The starting design is a nanobody directed at a TransThyretin-Related family domain from Caenorhabditis elegans.

Target: MTSWTFNFSTFAFLLILPITEGTTKFEFHGQLFCEKDNFNYQITIYEDDIYIDDKISHLPSVLSSSPHLYSATAIDNWDGFWNNFYDLYMIVTHNCTSNGKNKILTVSLGQYPVKDGDISSERNIFVNNAGIDTGDVIA

Starting nanobody: DVQLQASGGGSVQAGGSLRLSCVASQNISGFPVLGWYRQVPGSQRERVALILQDEIKYAGSVEGRFTISRDNAKNSIYLQMNNLKPEDSAVYYCRARRLDPYWGQGTQVTVSS

Predicted complex (target, then binder):
């Protein structure tokens, strides 16, 4: 009485999909051109997306002094398999204005690759009386 | 607080037109970012048209067919939709933003083939 047992090694094919993830770190720096020796600003950075644009940085308010050098950072963690680009813009809320009231200035930052690593870019911005009025209410 | 009231949706045959309106409870001249978005159930809400200060942007699928505009005197944002296609069927939402967004309640657009 001979029993033949076939030993089937079941290789479960683990579908190892490449997990496409990483972190893009942005650093925008330069000069804010303002004729006042001192002024306040607040920078918020957005990703302009085909979906809802995302706030990717909301920096604290700054009291700036001449020569008004700034550095604005943002960090975005991403996952996906596409070769996408960032379209970035910032909103600068500032009081570099003749009447001392706040304005909101929108500044296009351009396109950047979605890649793991650091991206540094120089942006000199004319803020003197620039932007639209926020009215009397400053949040 | 800002309230947005969207209207102008409805049913239309393919090739037809609709005009969406969005009335704000506050003066929209203080909003650097104004837009229209749309959503089909089960999908992400997608941008259709954007006014970013003085720049206007459209989704590629609607460019040449849709026109966003604003009327600051009427506190209103509009979306003129021409040559409508069945794939334009969605709930359309208006949006106004300084830093954080305010959304309208949406208006249904249904395009039959």
């Amino acid at each position: 009485m001979t029993s033949w047992t076939f030993n089937f090694s079941t290789f479960a094919f683990l579908l190892i999909l490449p997990i496409t993830e990483g972190t893009t770190k942005f650093e925008f720096h330069g000069q804010l051109f303002c004729e006042k020796d001192n002024f306040n600003y607040q920078i918020t950075i957005y990703e302009d997306d085909i979906y809802i644009d995302d706030k990717i940085s909301h920096l604290p308010s700054v009291l700036s002094s001449s020569p008004h050098l700034y550095s604005a950072t943002a960090i975005d963690n991403w996952d996906g398999f596409w070769n996408n680009f960032y379209d970035l813009y910032m909103i600068v809320t500032h009081n570099c204005t003749s009447n001392g009231k706040n304005k909101i200035l929108t500044v296009s930052l351009g396109q950047y690759p979605v890649k793991d690593g650091d991206i540094s870019s120089e942006r000199n911005i004319f803020v003197n009386n620039a932007g639209i009025d926020t009215g009397d209410v400053i949040a | 607080d800002v309230q947005l009231q969207a209207s102008g949706g409805g049913s239309v045959q393919a090739g037809g037109s609709l005009r969406l309106s969005c009335v704000a409870s506050q003066n929209i001249s203080g909003f650097p970012v104004l837009g229209w978005y749309r959503q089909v159930p089960g999908s992400q809400r997608e941008r259709v048209a954007l006014i970013l200060q003085d720049e206007i942007k459209y989704a590629g699928s609607v460019e040449g067919r849709f026109t966003i505009s604003r009327d600051n005197a009427k506190n209103s944002i509009y979306l003129q939709m021409n040559n409508l296609k069945p794939e334009d069927s969605a709930v359309y939402y208006c949006r106004a933003r300084r830093l954080d967004p305010y959304w309208g309640q949406g208006t249904q657009v249904t395009v039959s083939s």

Nothing here was measured in a lab: the structures are predicted, and each effect is a computed judgment of the interface. Numbering runs sequentially along each chain and follows no antibody scheme.

The nanobody's framework lies against target Ile50, Tyr51 and Ile52, with binder Arg47 forming a salt bridge to target Asp48. CDR1 rests on target Ile104 and Ile132, and CDR2 meets target Tyr89 and Thr106. CDR3 covers target Tyr46 and pairs with the charges of target Asp53 and Lys55. Each mutant alters the incumbent, the best nanobody so far.

## Mutant 1

What do Val33→Met, Leu52→Val, Gln53→Asn and Arg97→Tyr do together?

The mutant ranks far worse and cannot be placed reliably on the target. In the incumbent, CDR2's Gln53 hydrogen-bonds to target Thr106, while CDR3's Arg97 engages target Tyr46, Tyr89 and Asp53. Disturbing these may matter, but no single change can be blamed.

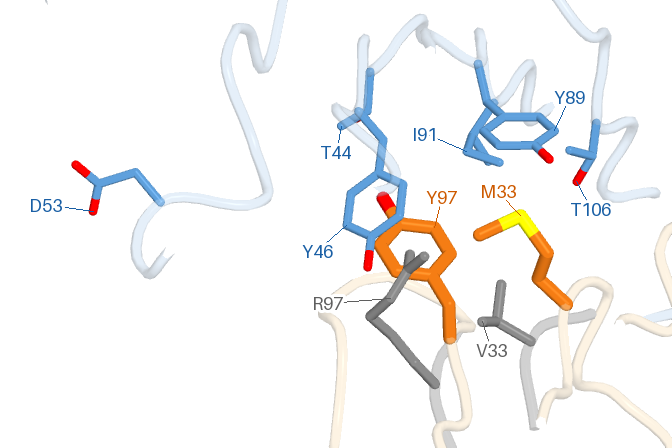
Arg97→Tyr and Val33→Met near target Tyr46, Asp53 and Tyr89, with old side chains gray, new ones orange and target residues blue. These views use one predicted model apiece and draw its polar contacts as dashes; the text follows the consensus of the predictions, so the two can differ.

## Mutant 2

How does Arg97→Leu fare on its own?

It is predicted to bind far worse, and no dependable pose emerges. Arginine hydrogen-bonds to target Tyr46 and Tyr89, lies against that Tyr46, and forms a salt bridge with target Asp53. Leucine cannot supply the polar links, which probably contributes to the loss.

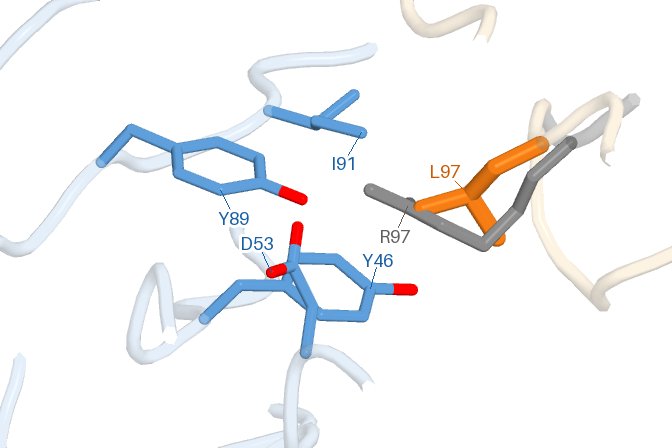
Arg97→Leu beside target Tyr46, Asp53, Tyr89 and Ile91.

## Mutant 3

What follows from Gly30→Ile in CDR1?

This mutant is expected to be a weaker binder, and its placement is uncertain. Glycine only grazes target Ile132 and Asp133, so lost contacts explain little. The loop may need glycine's small size or backbone freedom.

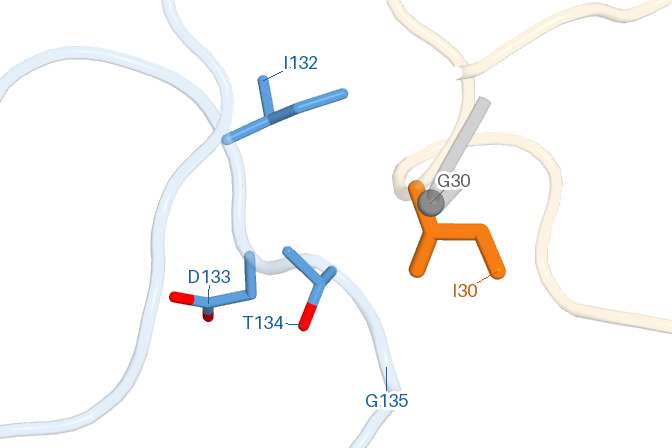
Gly30→Ile near target Ile132, Asp133 and Thr134.

## Mutant 4

Does Leu99→Ile in CDR3 make a difference?

It is predicted to boost binding, and the mutant becomes the incumbent. Isoleucine keeps leucine's backbone hydrogen bond to target Tyr46 and its contact with target Ile91, and also reaches target Thr44. Branching nearer the backbone may fit these strands more closely.

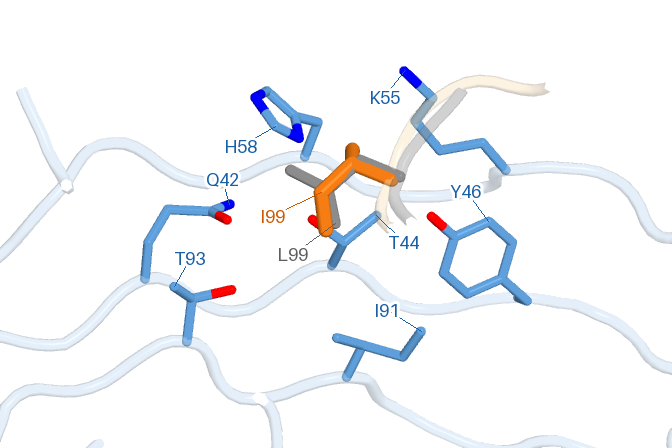
Leu99→Ile with target Thr44, Tyr46 and Ile91.

## Mutant 5

Where does a mutant with Phe31→Met, Pro32→Leu, Lys57→His and Ile99→Phe rank?

It ranks far worse, with no trustworthy model of the complex. The incumbent's Pro32 nestles against target Ile104 and Ile132, and its Lys57 pairs with target Asp48. Mostly uncharged histidine could weaken that pairing, and larger side chains at 32 and 99 could crowd the interface, but these effects cannot be separated.

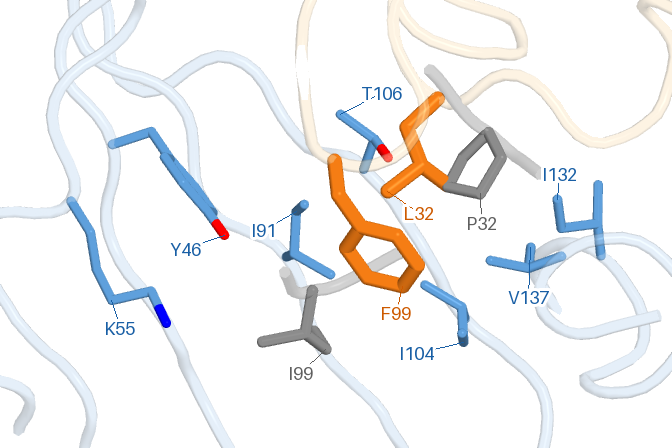
Pro32→Leu and Ile99→Phe among target Tyr46, Ile91, Ile104 and Ile132.

## Mutant 6

What is the effect of Arg97→Met?

The change is predicted to diminish binding. Methionine leans on target Tyr46 and Tyr89 but gives up arginine's hydrogen bonds to them and the salt bridge to target Asp53. Its flexible, unbranched chain may imitate arginine's stem, which would explain a milder loss than with leucine.

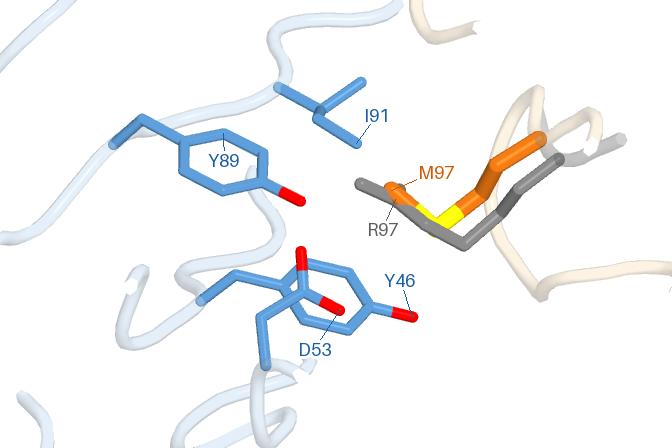
Arg97→Met beside target Tyr46, Asp53 and Tyr89.

## Mutant 7

How does Arg98→Lys in CDR3 compare with the incumbent?

It ranks better and is carried forward alongside Ile99. Arginine simply rests on target Ile104. Lysine retains that contact, hydrogen-bonds to the backbone and side chain of target Thr134, and forms a salt bridge with target Asp136. The charge is unchanged, so the gain probably reflects how lysine's compact tip fits this loop.

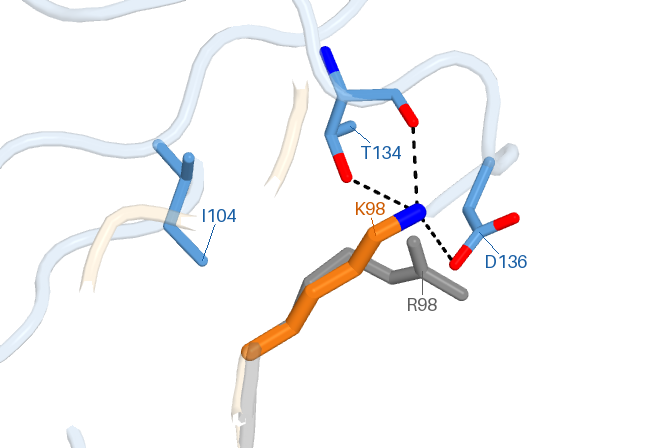
Arg98→Lys with target Ile104, Thr134 and Asp136.

## Mutant 8

What happens with Gly30→Asp, Phe31→Glu, Arg97→Thr and Ile99→Glu?

The set is predicted to be strongly deleterious, leaving the pose unresolved. Threonine cannot reproduce Arg97's salt bridge to target Asp53. The new acidic groups may also be repelled by an already acidic site, since binder position 30 borders target Asp133.

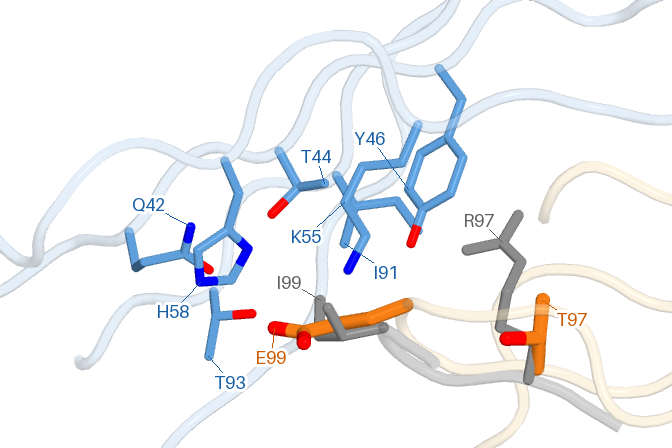
Ile99→Glu and Arg97→Thr near target Thr44, Tyr46, Lys55 and Ile91.

## Mutant 9

Which way does Val33→Ile in CDR1 move the design?

The mutant ranks worse. Valine brushes target Ile91, and isoleucine adds only glancing contact with target Tyr89 and Thr106. Elsewhere, binder Ile99 regains packing against target Ile91, which had lapsed in the incumbent, while binder Lys98 loses its hydrogen bond to the side chain of target Thr134. That loss may outweigh the gains.

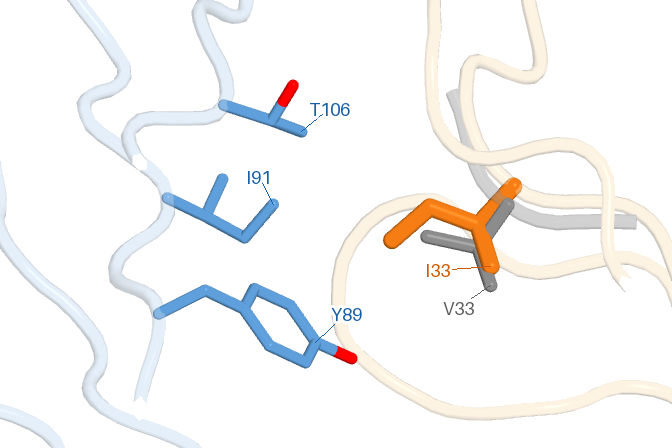
Val33→Ile facing target Tyr89, Ile91 and Thr106.

## Mutant 10

What does Ile99→Pro do?

It is expected to make a much weaker binder, and no convincing pose is found. Ile99, like leucine before it, hydrogen-bonds through its backbone to target Tyr46. Proline lacks an amide hydrogen and constrains the backbone, either of which could disrupt that bond.

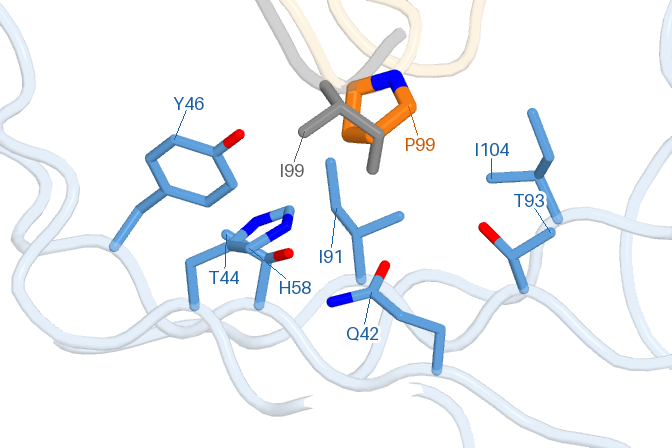
Ile99→Pro near target Thr44, Tyr46 and Ile91.

## Mutant 11

What comes of combining Val33→Ile, Leu50→Val, Leu52→Asn and Arg97→Met?

The mutant is predicted to bind better, and all four changes join the incumbent. Binder Ile33 now sits against target Tyr89 and Thr106. In CDR2, Asn52 trades leucine's contact with target Tyr89 for a hydrogen bond to target Thr106, while Val50 loses a faint contact with target Asp48. Binder Met97 keeps only the packing against target Tyr46.

Unchanged binder residues gain too: Pro32 meets target Thr106, Gln53 meets target Leu105, and Asp100 hydrogen-bonds to target Tyr46. Ile33 and Met97 each rank worse alone, so context matters. The smaller CDR2 residues may let the surfaces settle differently, though no mutant isolates their role.

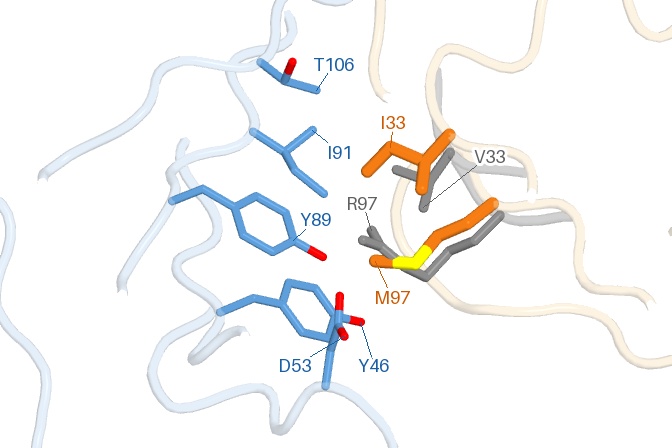
Arg97→Met and Val33→Ile with target Tyr46, Tyr89 and Thr106.

## Mutant 12

How does the design respond to Lys98→Ile?

It ranks far worse. Isoleucine touches target Ile104 and Val137 but loses lysine's salt bridge to target Asp136 and hydrogen bond to the backbone of target Thr134. Binder Asn52 and Gln53 also lose some packing. Nonpolar contact apparently cannot replace the charged tip here.

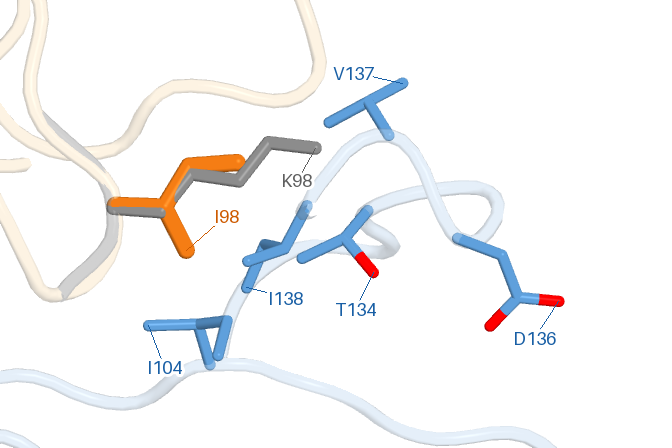
Lys98→Ile beside target Ile104, Thr134, Asp136 and Val137.

## Mutant 13

What is the outcome of Ser29→Ile, Phe31→Ile, Ile99→Leu and Asp100→His?

Together they are predicted to diminish binding sharply, with no reliable placement. Histidine removes the negative charge of Asp100, which pairs with target Lys55, and leucine undoes the earlier gain at 99. Binder Ser29 and Phe31 only skim target Ile132, but their replacements may share the blame.

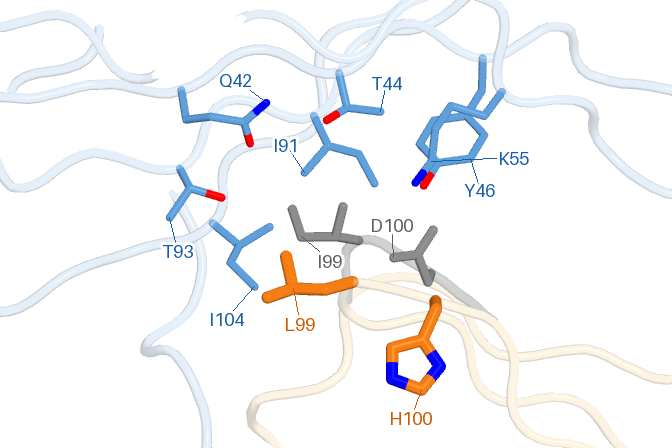
Ile99→Leu and Asp100→His near target Thr44, Tyr46 and Lys55.

## Mutant 14

How do Pro32→Phe, Arg95→Val, Met97→Ile and Lys98→Leu fare as a group?

The mutant is predicted to bind far worse, and its pose is uncertain. CDR3 loses the charges that pair with target Asp53 and Asp136, while a bulky ring replaces the proline lying against target Ile104, Thr106 and Ile132. Any of the changes could contribute.

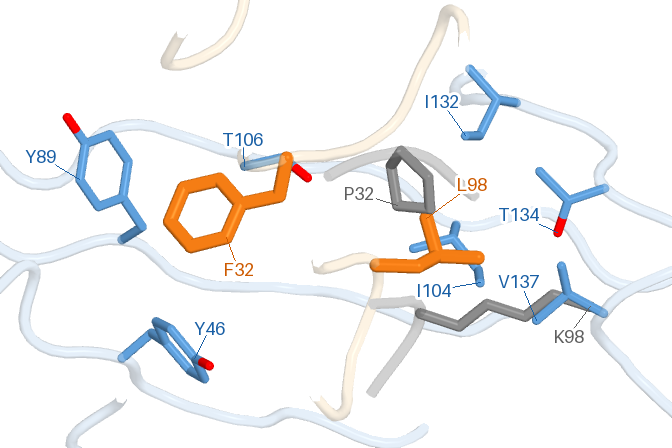
Lys98→Leu and Pro32→Phe among target Ile104, Thr106, Ile132 and Thr134.

## Mutant 15

What results from Ile33→Pro?

The change is predicted to be highly deleterious, and the complex cannot be modelled with confidence. Isoleucine lies against target Tyr89 and Thr106. Proline probably falls short of that surface and may distort the end of CDR1.

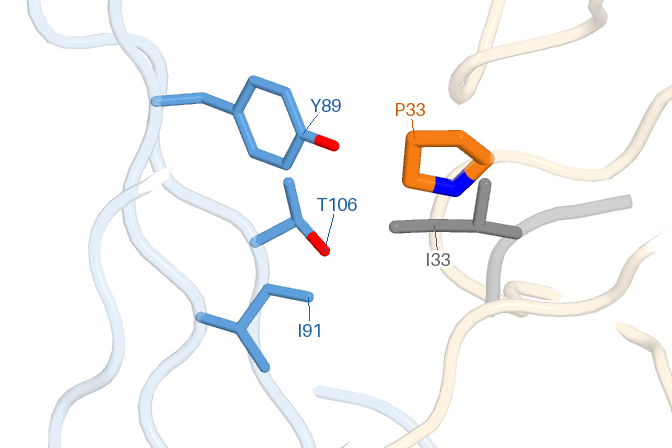
Ile33→Pro facing target Tyr89, Ile91 and Thr106.

## The final design

Mutant 11 is the best overall, ranking far better than the start with a confidently predicted interface. It carries Val33→Ile, Leu50→Val, Leu52→Asn, Arg97→Met, Arg98→Lys and Leu99→Ile.

Final nanobody: DVQLQASGGGSVQAGGSLRLSCVASQNISGFPILGWYRQVPGSQRERVAVINQDEIKYAGSVEGRFTISRDNAKNSIYLQMNNLKPEDSAVYYCRAMKIDPYWGQGTQVTVSS

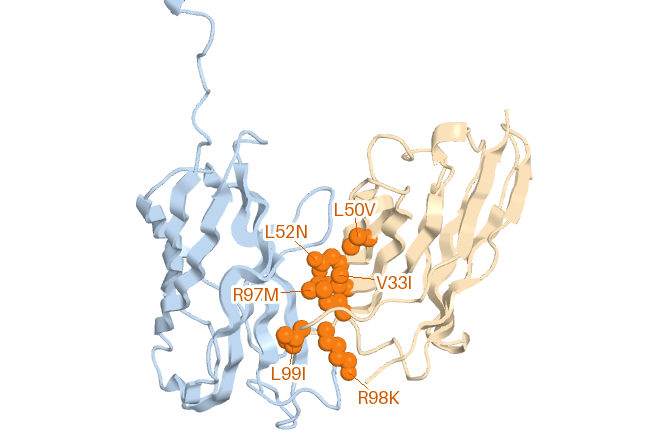
The final complex, with the target pale blue, the binder pale orange and side chains that differ from the start as orange spheres.

## What this target wants

The predictions favor matched charges around a closely fitted nonpolar patch. The clearest support is for lysine at binder position 98, reaching target Thr134 and Asp136, and isoleucine at 99, against target Thr44 with its backbone bonded to target Tyr46. The best model also retains positive binder residues at 47, 57 and 95 for target aspartates, and Asp100 for target Lys55, though none is tested alone.

Around target Thr106, the favored binder offers Pro32 and Ile33 for packing, and Asn52 and Gln53 for hydrogen bonds. Position 97 appears to need a long, unbranched side chain on target Tyr46. Arginine leads among single substitutions there, while Met97, like Ile33, ranks better only in the combination that includes Val50 and Asn52. The unaltered framework, including Tyr37 and Trp103, holds the target loop around Ile52.

The predictions argue against proline at binder positions 33 and 99, leucine at 97, and isoleucine at 30 and 98. Combinations that add several acids or remove the charge at 57, 95 or 100 also rank far worse.